User: The target is a bacterial group II intron maturase-specific domain-containing protein.

Target sequence: MYWSHEAFQDFRHRLRELTGRSWGVSMAYRIRKLNEYIRGWIQYFGLSEYYRPLPELDAWLRQRLRMCFWKQWRYVRTKVRELLKLGTAKKTAILTALSRKGPWHLSRTLATQTGMTNQWLAESLGLVSIRALWIALHYPT

Starting minibinder: EMSIEEKLKIVNRRLDLANAKEEESFDKLDFEKYRYYNAIYARLMKIDAILEELYAKEQAAKQ

Folding the sequences together gives this model.
């Protein structure tokens, strides 16, 4: 059984809405709502055997969240402080925090990816993995 | 000859175009095109990092 193109496109569009830069909620609330929506979607559509786009969707969602964090860290000093706490090299953190690029492009830089790691998003912030939920559904232990 | 700032504007415009193409490809579930434009975006980000560092050095020299 395979989900329809419309179901998957709607899923991505709703994930985009939940990671919108103008939605002024805490990151904890946003991640809770993301997890609730993703779990519900997998429960309803997850019987599909087509799993190939899920790693790419997970990677895309992580970048969206990095963008949201970057936007919420309003000041250059805040951006540098938070990246240093997360282990980003000082020179890289300063250059990225001073950049005039938009938050989406900056969410994809070495600075933000070495600071806001996949592990930090999953383990410290509790972000679910869409692929991991699909695997758990198909291969329950 | 182009300044570092002008080169950055070109690279930023190319980053925007590559991103638009990868987003369009993902929405259409065309993952071959998505991976193609994603690789272009990644290469442009490497070039951008070099140019940003050179630009920062140029600005510091004006102090």
């Amino acid at each position: 059984m395979y989900w329809s193109h419309e179901a998957f496109q709607d899923f991505r569009h709703r994930l985009r809405e939940l990671t919108g830069r103008s939605w002024g909620v805490s990151m904890a609330y946003r991640i809770r709502k993301l997890n609730e929506y993703i779990r519900g979607w997998i429960q309803y559509f997850g019987l599909s055997e087509y799993y190939r786009p899920l790693p790419e969707l997970d990677a895309w969602l992580r970048q969206r969240l990095r963008m949201c964090f970057w936007k919420q860290w309003r000041y250059v000093r805040t951006k540098v402080r938070e990246l240093l706490k997360l282990g980003t090299a000082k020179k890289t953190a300063i250059l990225t925090a001073l950049s005039r690029k938009g938050p989406w492009h900056l969410s994809r830089t070495l600075a933000t990816q070495t600071g806001m790691t996949n592990q930090w998003l999953a383990e410290s912030l509790g972000l679910v993995s869409i692929r991991a939920l699909w695997i758990a559904l198909h291969y329950p232990t | 000859e182009m300044s570092i700032e002008e080169k950055l504007k070109i690279v930023n415009r190319r980053l925007d175009l590559a991103n638009a193409k990868e987003e369009e490809s993902f929405d259409k579930l065309d993952f071959e095109k998505y991976r193609y434009y994603n690789a272009i975006y990644a290469r442009l980000m490497k070039i951008d990092a070099i140019l940003e560092e050179l630009y920062a050095k140029e600005q510091a020299a004006k102090q």

Expert: All structures and binding effects described here are computed predictions, not laboratory measurements.

User: The first mutant is E5->K + D16->V. On the binder's first helix, E5 has no steady target contact and D16 hydrogen-bonds to target H105. Is it predicted to bind less well than the starting template?

Expert: Yes, far less well. Neither new residue keeps a steady contact, and binder M45 replaces Y41 against target H105. Valine cannot make the aspartate's hydrogen bond, but that loss alone may not explain the drop.

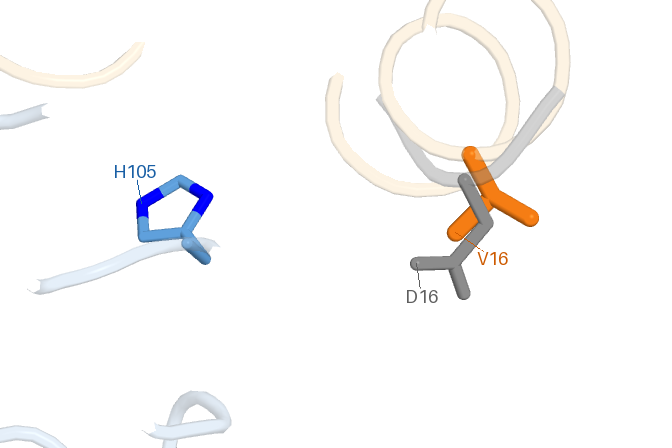
D16->V beside target H105, with the old side chain gray, the new one orange and target residues blue. Dashes in these pictures mark polar contacts in a single prediction; a bond that most other predictions lack is treated as absent in the text.

User: Next is L15->K + N38->D + E52->D. Binder L15 grazes target K101 and H105; on the second helix, N38 grazes target R108 and E52 forms a salt bridge with target K101. Does the modelled complex tighten or loosen?

Expert: It loosens greatly. K15 hydrogen-bonds to target H105, and D38 and D52 pair with target R108 and K101. However, binder D16 and N19 lose their hydrogen bonds to target H105 and R108, so the new bonds may simply displace old ones.

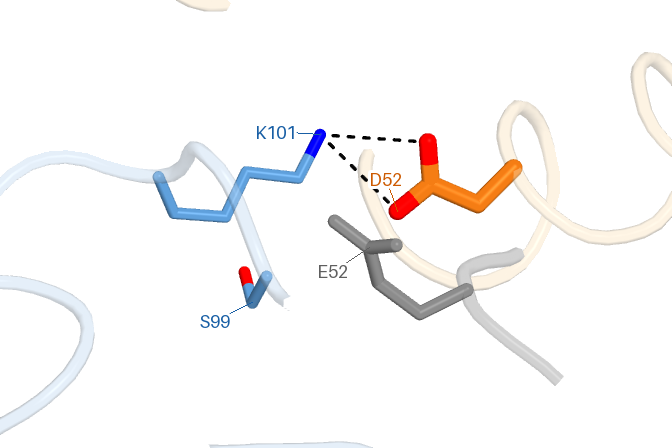
E52->D with target S99 and K101.

User: Consider F26->Y + E53->D + A56->V. Binder F26, on the first helix, rests against target F8, R12, E56, L57 and W60. On the second, E53 pairs with target K91 and A56 brushes target L95. Is predicted complex formation favoured or disfavoured?

Expert: Disfavoured. Y26 hydrogen-bonds to the target backbone at P53 and L57 but leaves W60. D53 loses the salt bridge, while V56 settles against target L95. Accommodating a hydroxyl may cost useful hydrophobic packing, though the lost charge pair could also matter.

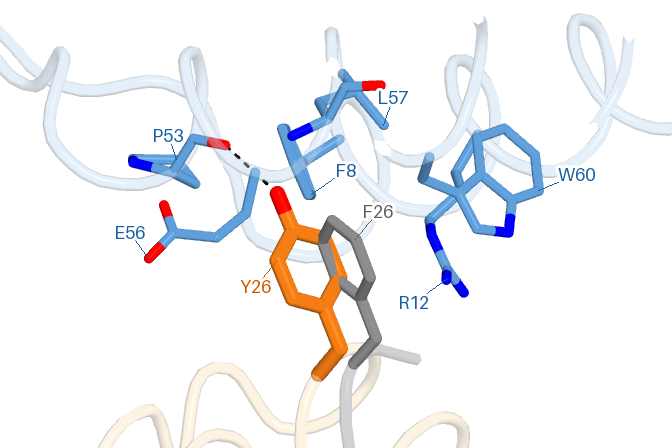
F26->Y among target F8, R12, P53, E56, L57 and W60.

User: Take E23->A + L29->F + R35->A. Binder E23 pairs with target R12 and R16 and hydrogen-bonds to W60. Binder loop residue L29 lies against target H5 and F8, and binder R35 pairs with target E56. Is this mutant expected to be worse at binding?

Expert: Yes, much worse, and it has no reliable placement on the target. Alanine cannot form salt bridges, which is a plausible cause, but the bulkier loop residue may contribute.

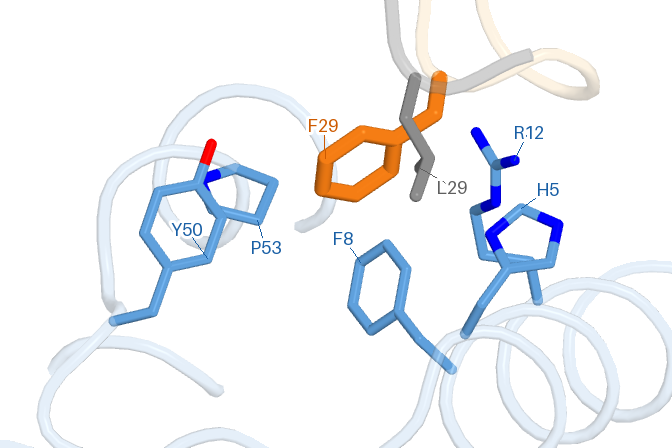
L29->F near target H5, F8, R12, Y50 and P53.

User: F26->Y aside, F26->E + Y34->F alters that same phenylalanine, along with binder Y34, which leans on target E56. Would it likely compromise the binder's hold?

Expert: Yes, severely, by prediction. The binder sits differently, and neither new residue has a steady target contact. A charged glutamate probably suits the hydrophobic patch around target L57 and W60 poorly.

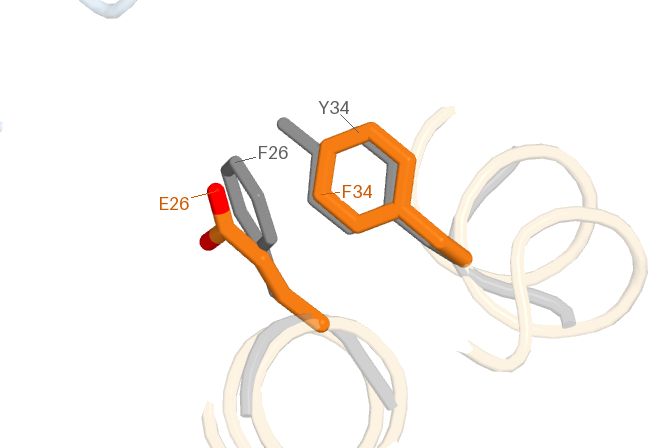
F26->E + Y34->F, with the old binder overlaid on the new pose.

User: In N12->K + D16->N + L29->G, the original N12 skims target K101, D16 bonds to target H105, and L29 contacts target H5 and F8. Does this tend to improve or spoil predicted binding?

Expert: It tends to spoil it badly. No trustworthy arrangement emerges, so contacts cannot show which substitution is responsible.

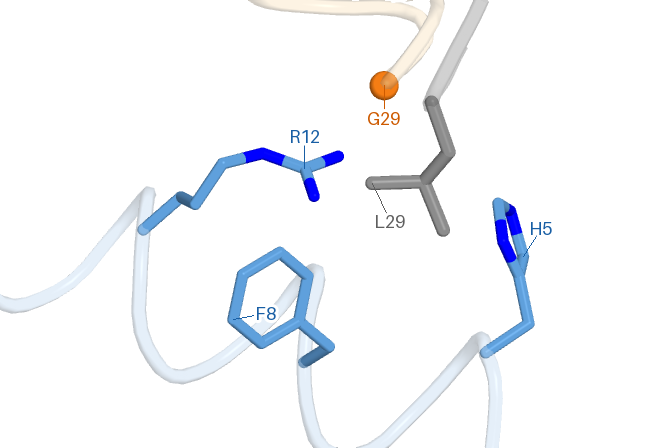
L29->G near target H5, F8 and R12.

User: N12->M + F26->Q replaces the asparagine skimming target K101 and the ring against target L57 and W60. Does this mutant bind less well than the template in the prediction?

Expert: Yes, far less well, with its position uncertain. Polar glutamine may be a poor match for that hydrophobic patch, although its effect is not isolated.

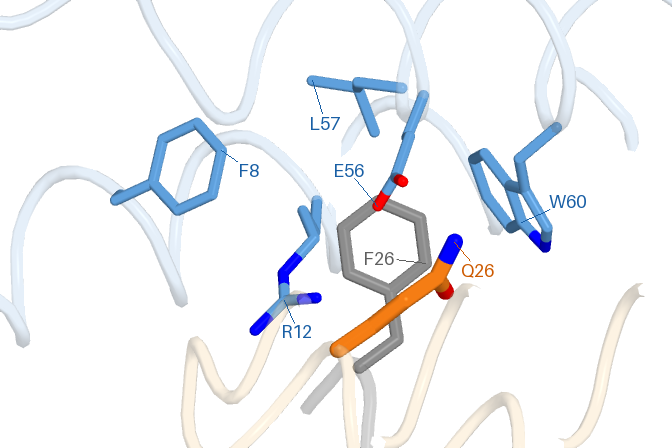
F26->Q among target F8, R12, E56, L57 and W60.

User: Now N19->H + L29->G. Binder N19, on the first helix, hydrogen-bonds to target W104 and R108, and binder L29 contacts target H5 and F8. Does the computed complex tighten or loosen?

Expert: It tightens, and this mutant becomes the template. H19 keeps a hydrogen bond to target W104 and also lies against it. G29 only brushes target R12, but binder F26 and D27 gain backbone hydrogen bonds with that arginine, and binder F31 takes over target F8. Ring packing and a more flexible loop may both help, despite the loss of binder D16's bond to target H105.

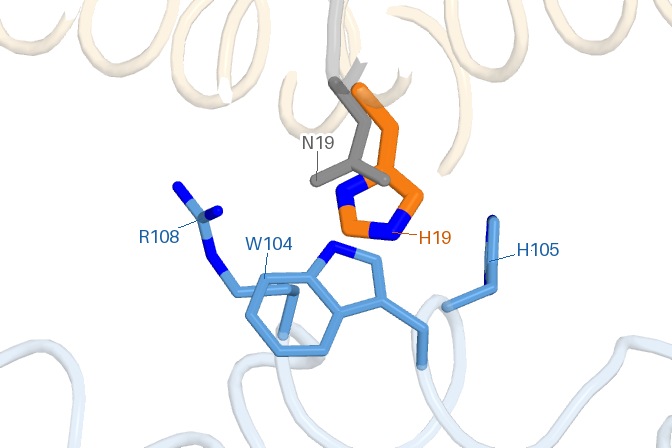
N19->H with target W104, H105 and R108.

User: What about L15->K + G29->W + E52->L? Binder L15 and G29 lightly touch target H105 and R12, respectively, and binder E52 pairs with target K101. Is modelled complex formation favoured or disfavoured?

Expert: Strongly disfavoured, with no dependable pose. Leucine cannot keep the salt bridge, and tryptophan may restrict the loop, but these are only inferences.

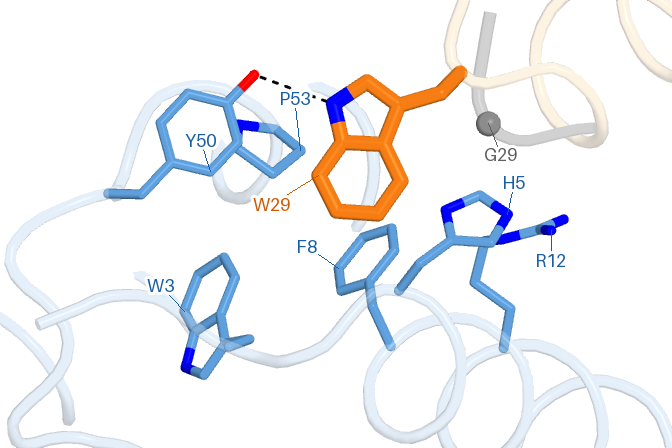
G29->W near target W3, H5, F8, R12, Y50 and P53.

User: Next is F26->L + M45->Y. Binder F26 now rests on target R12, L57 and W60, and binder M45, on the second helix, on target H105, R108 and T109. Is predicted binding worse than the template's?

Expert: Yes, far worse. Y45 keeps the same partners, while L26 loses target L57, and binder Y34 no longer packs against target W60. Leucine may be too short to span the patch, though the tyrosine could share the blame.

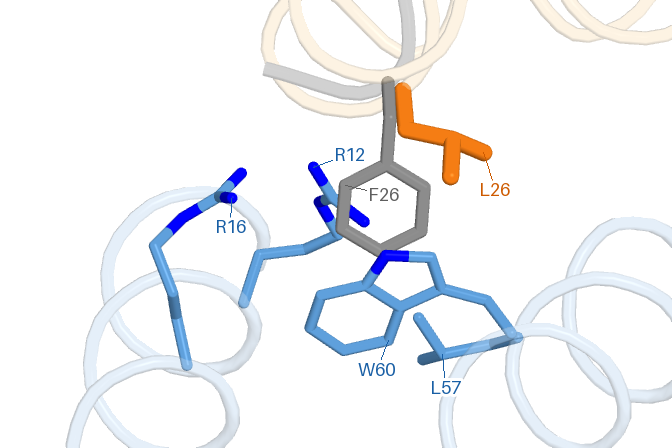
F26->L with target R12, R16, L57 and W60.

User: E22->W + F26->M changes that phenylalanine and binder E22, a first-helix residue paired with target R108. Would it likely compromise the hold?

Expert: Unlikely; the hold is predicted to tighten, and both substitutions join the template. W22 lies against target W60, Q63 and W104, and M26 keeps target R12, L57 and W60. Binder N38 gains a hydrogen bond to target R108, and binder Y34 one to the backbone of target W60. The broad indole probably buries more surface, while flexible methionine preserves the phenylalanine's reach.

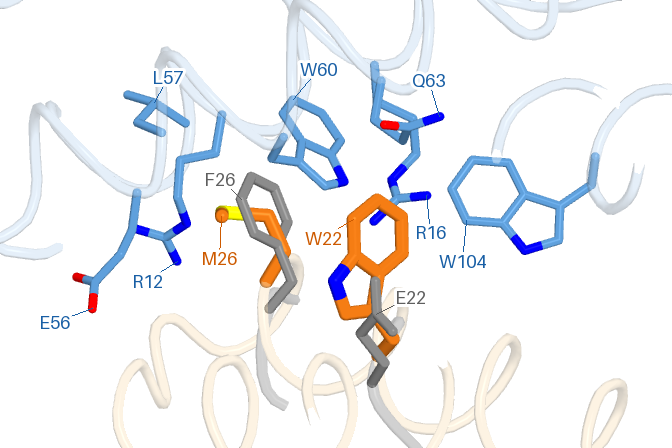
E22->W + F26->M with target R12, L57, W60, Q63 and W104.

User: Consider K28->I + Y41->R. Binder K28 grazes target R12. Binder Y41, on the second helix, hydrogen-bonds to target W104 and packs against it and R108. Does this tend to improve or spoil computed binding?

Expert: It spoils it greatly, leaving no credible placement. Arginine at 41 would remove an aromatic ring and bring positive charge near target R108, which may explain the result.

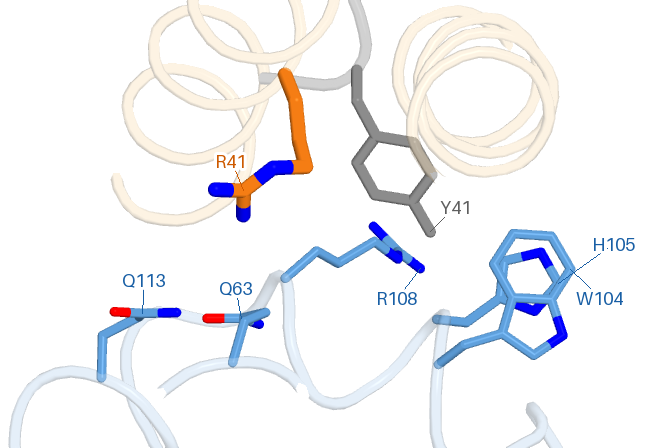
Y41->R near target Q63, W104, H105 and R108.

User: In L15->V + N38->F, the template's L15 skims target H105 and its N38 hydrogen-bonds to target R108. Is this mutant expected to bind less well?

Expert: Yes, much less well, and its geometry is unresolved. Phenylalanine's side chain cannot keep that hydrogen bond, and valine is a poorer helix former than leucine; either could hurt.

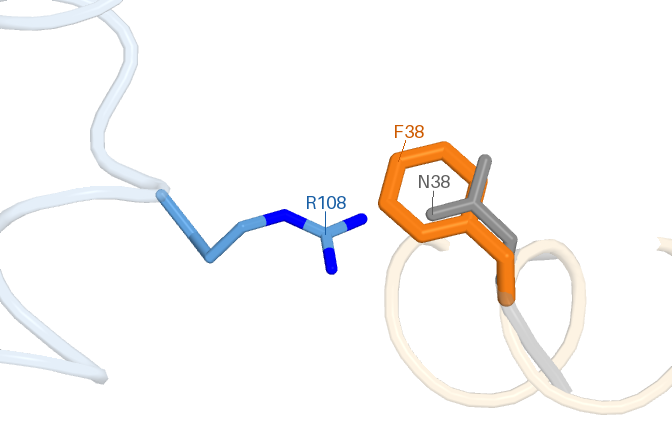
N38->F beside target R108, with the mutant overlaid on the template's pose.

User: Take D27->S + G29->K. Binder D27 has a backbone hydrogen bond with target R12, which binder G29 just touches. Does the modelled complex tighten or loosen?

Expert: It loosens sharply, without a reliable pose. Removing an acid and adding a lysine near target R12 and R16 probably worsens the charge match.

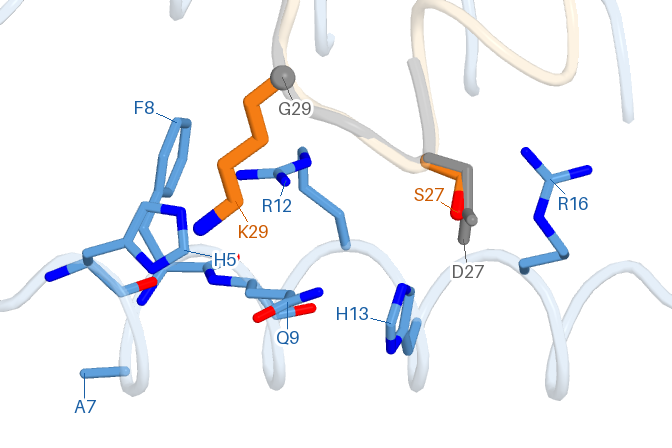
D27->S + G29->K near target F8, R12, H13 and R16, overlaid on the template's pose.

User: Now E23->Q + F31->L. Binder E23 forms salt bridges with target R16 and R64 and a hydrogen bond with W60. Binder F31 covers target F8, P53 and E56. Is predicted complex formation favoured or disfavoured?

Expert: Heavily disfavoured, and the new contacts are too uncertain to read. Glutamine lacks the charge for salt bridges and leucine offers less surface, so both may contribute.

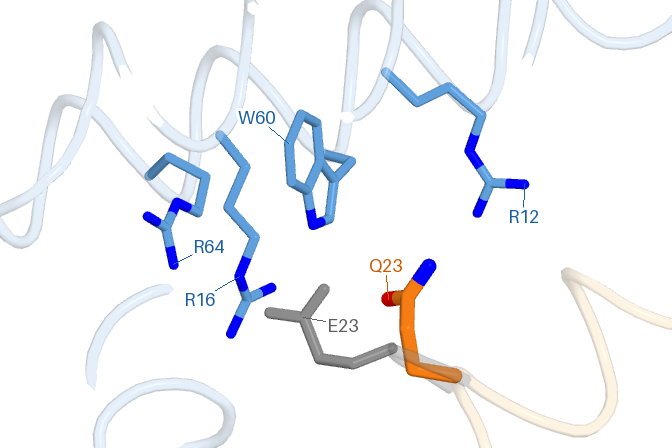
E23->Q with target R12, R16, W60 and R64.

User: What about N38->D + Y41->W + E53->K? Binder N38 bonds to target R108, binder Y41 contacts target W104 and R108, and binder E53 now has no steady target partner. Is this mutant predicted to be worse at binding?

Expert: No, it's better, and it becomes the template. D38 forms a salt bridge and a backbone hydrogen bond with target R108, W41 spans target Q63, M67, W104 and R108, and K53 stays uninvolved. Binder W22 trades target W104 for M67, while binder L15 meets target W104. The larger ring and the charge pair plausibly cooperate, but N38->D also appears in an earlier losing mutant, so it guarantees nothing.

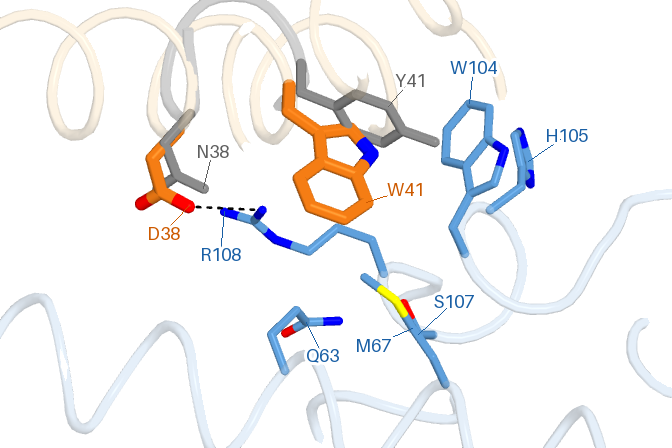
N38->D + Y41->W with target Q63, M67, W104 and R108.

User: In N12->T + D38->R, the template's N12 hydrogen-bonds to target K101 and its D38 pairs with target R108. Would this likely compromise the hold?

Expert: Yes, the predicted hold is far weaker, with no convincing placement. Reversing the charge at 38 probably turns attraction to target R108 into repulsion.

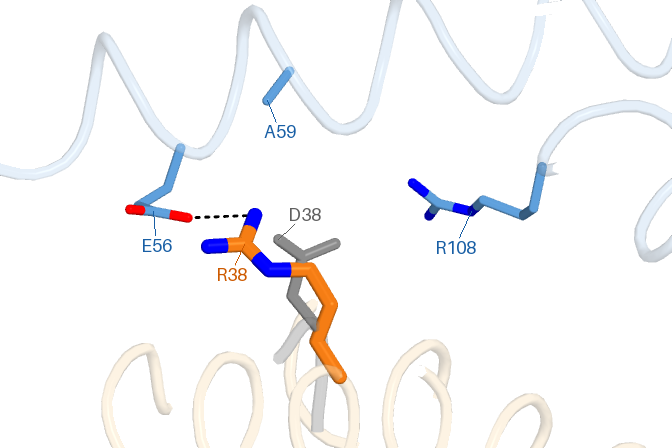
D38->R near target E56, A59 and R108.

User: Consider L15->A + E23->Y + D27->R. Binder L15 rests on target W104, E23 bonds to target W60 and R64, and D27 to target R12, H13 and R16. Does this tend to improve or spoil predicted binding?

Expert: It spoils it severely, and the pose is uncertain. Losing two acids and adding an arginine opposite an arginine-rich surface is a likely cause, perhaps compounded by alanine's reduced packing.

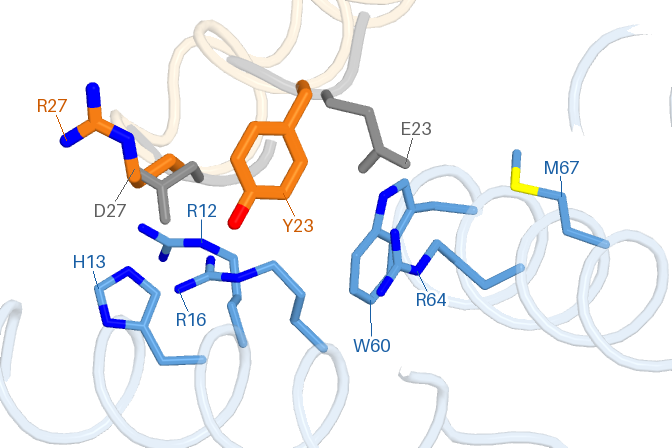
E23->Y + D27->R near target R12, H13, R16, W60 and R64, overlaid on the template's pose.

User: Which design is best overall, and what does this target want from a binder?

Expert: The best carries N19->H + E22->W + F26->M + L29->G + N38->D + Y41->W + E53->K. It is predicted to bind far better than the start, with a confidently modelled interface.

Final sequence: EMSIEEKLKIVNRRLDLAHAKWEESMDKGDFEKYRYYDAIWARLMKIDAILEKLYAKEQAAKQ

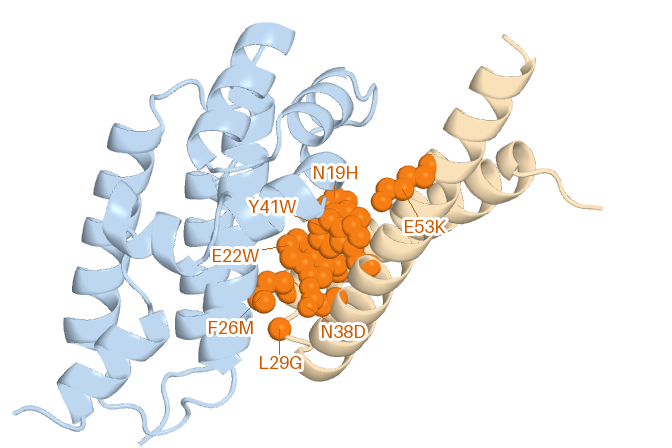
The final complex, with the target pale blue, the binder pale orange and side chains changed from the start as orange spheres.

The predictions favour a broad hydrophobic centre. Tryptophans at binder positions 22 and 41 together cover target W60, Q63, M67 and W104, supported by binder L15, H19, Y34 and M45. Position 26 suits methionine or phenylalanine, which reach both target L57 and W60. Binder F31 covers target F8 and P53, beside a loop with glycine at 29.

Around that centre, they favour acids facing the target's basic residues: binder E23 with target R64, D27 with R16, D38 with R108, and D48 and E52 with K101. Binder R35 complements target E56.

They argue against polar or shorter residues at 26, large ones at 29, removing the interface acids, and placing positive charge near the target's arginines. Every mutant combines substitutions, so each of these preferences is an inference.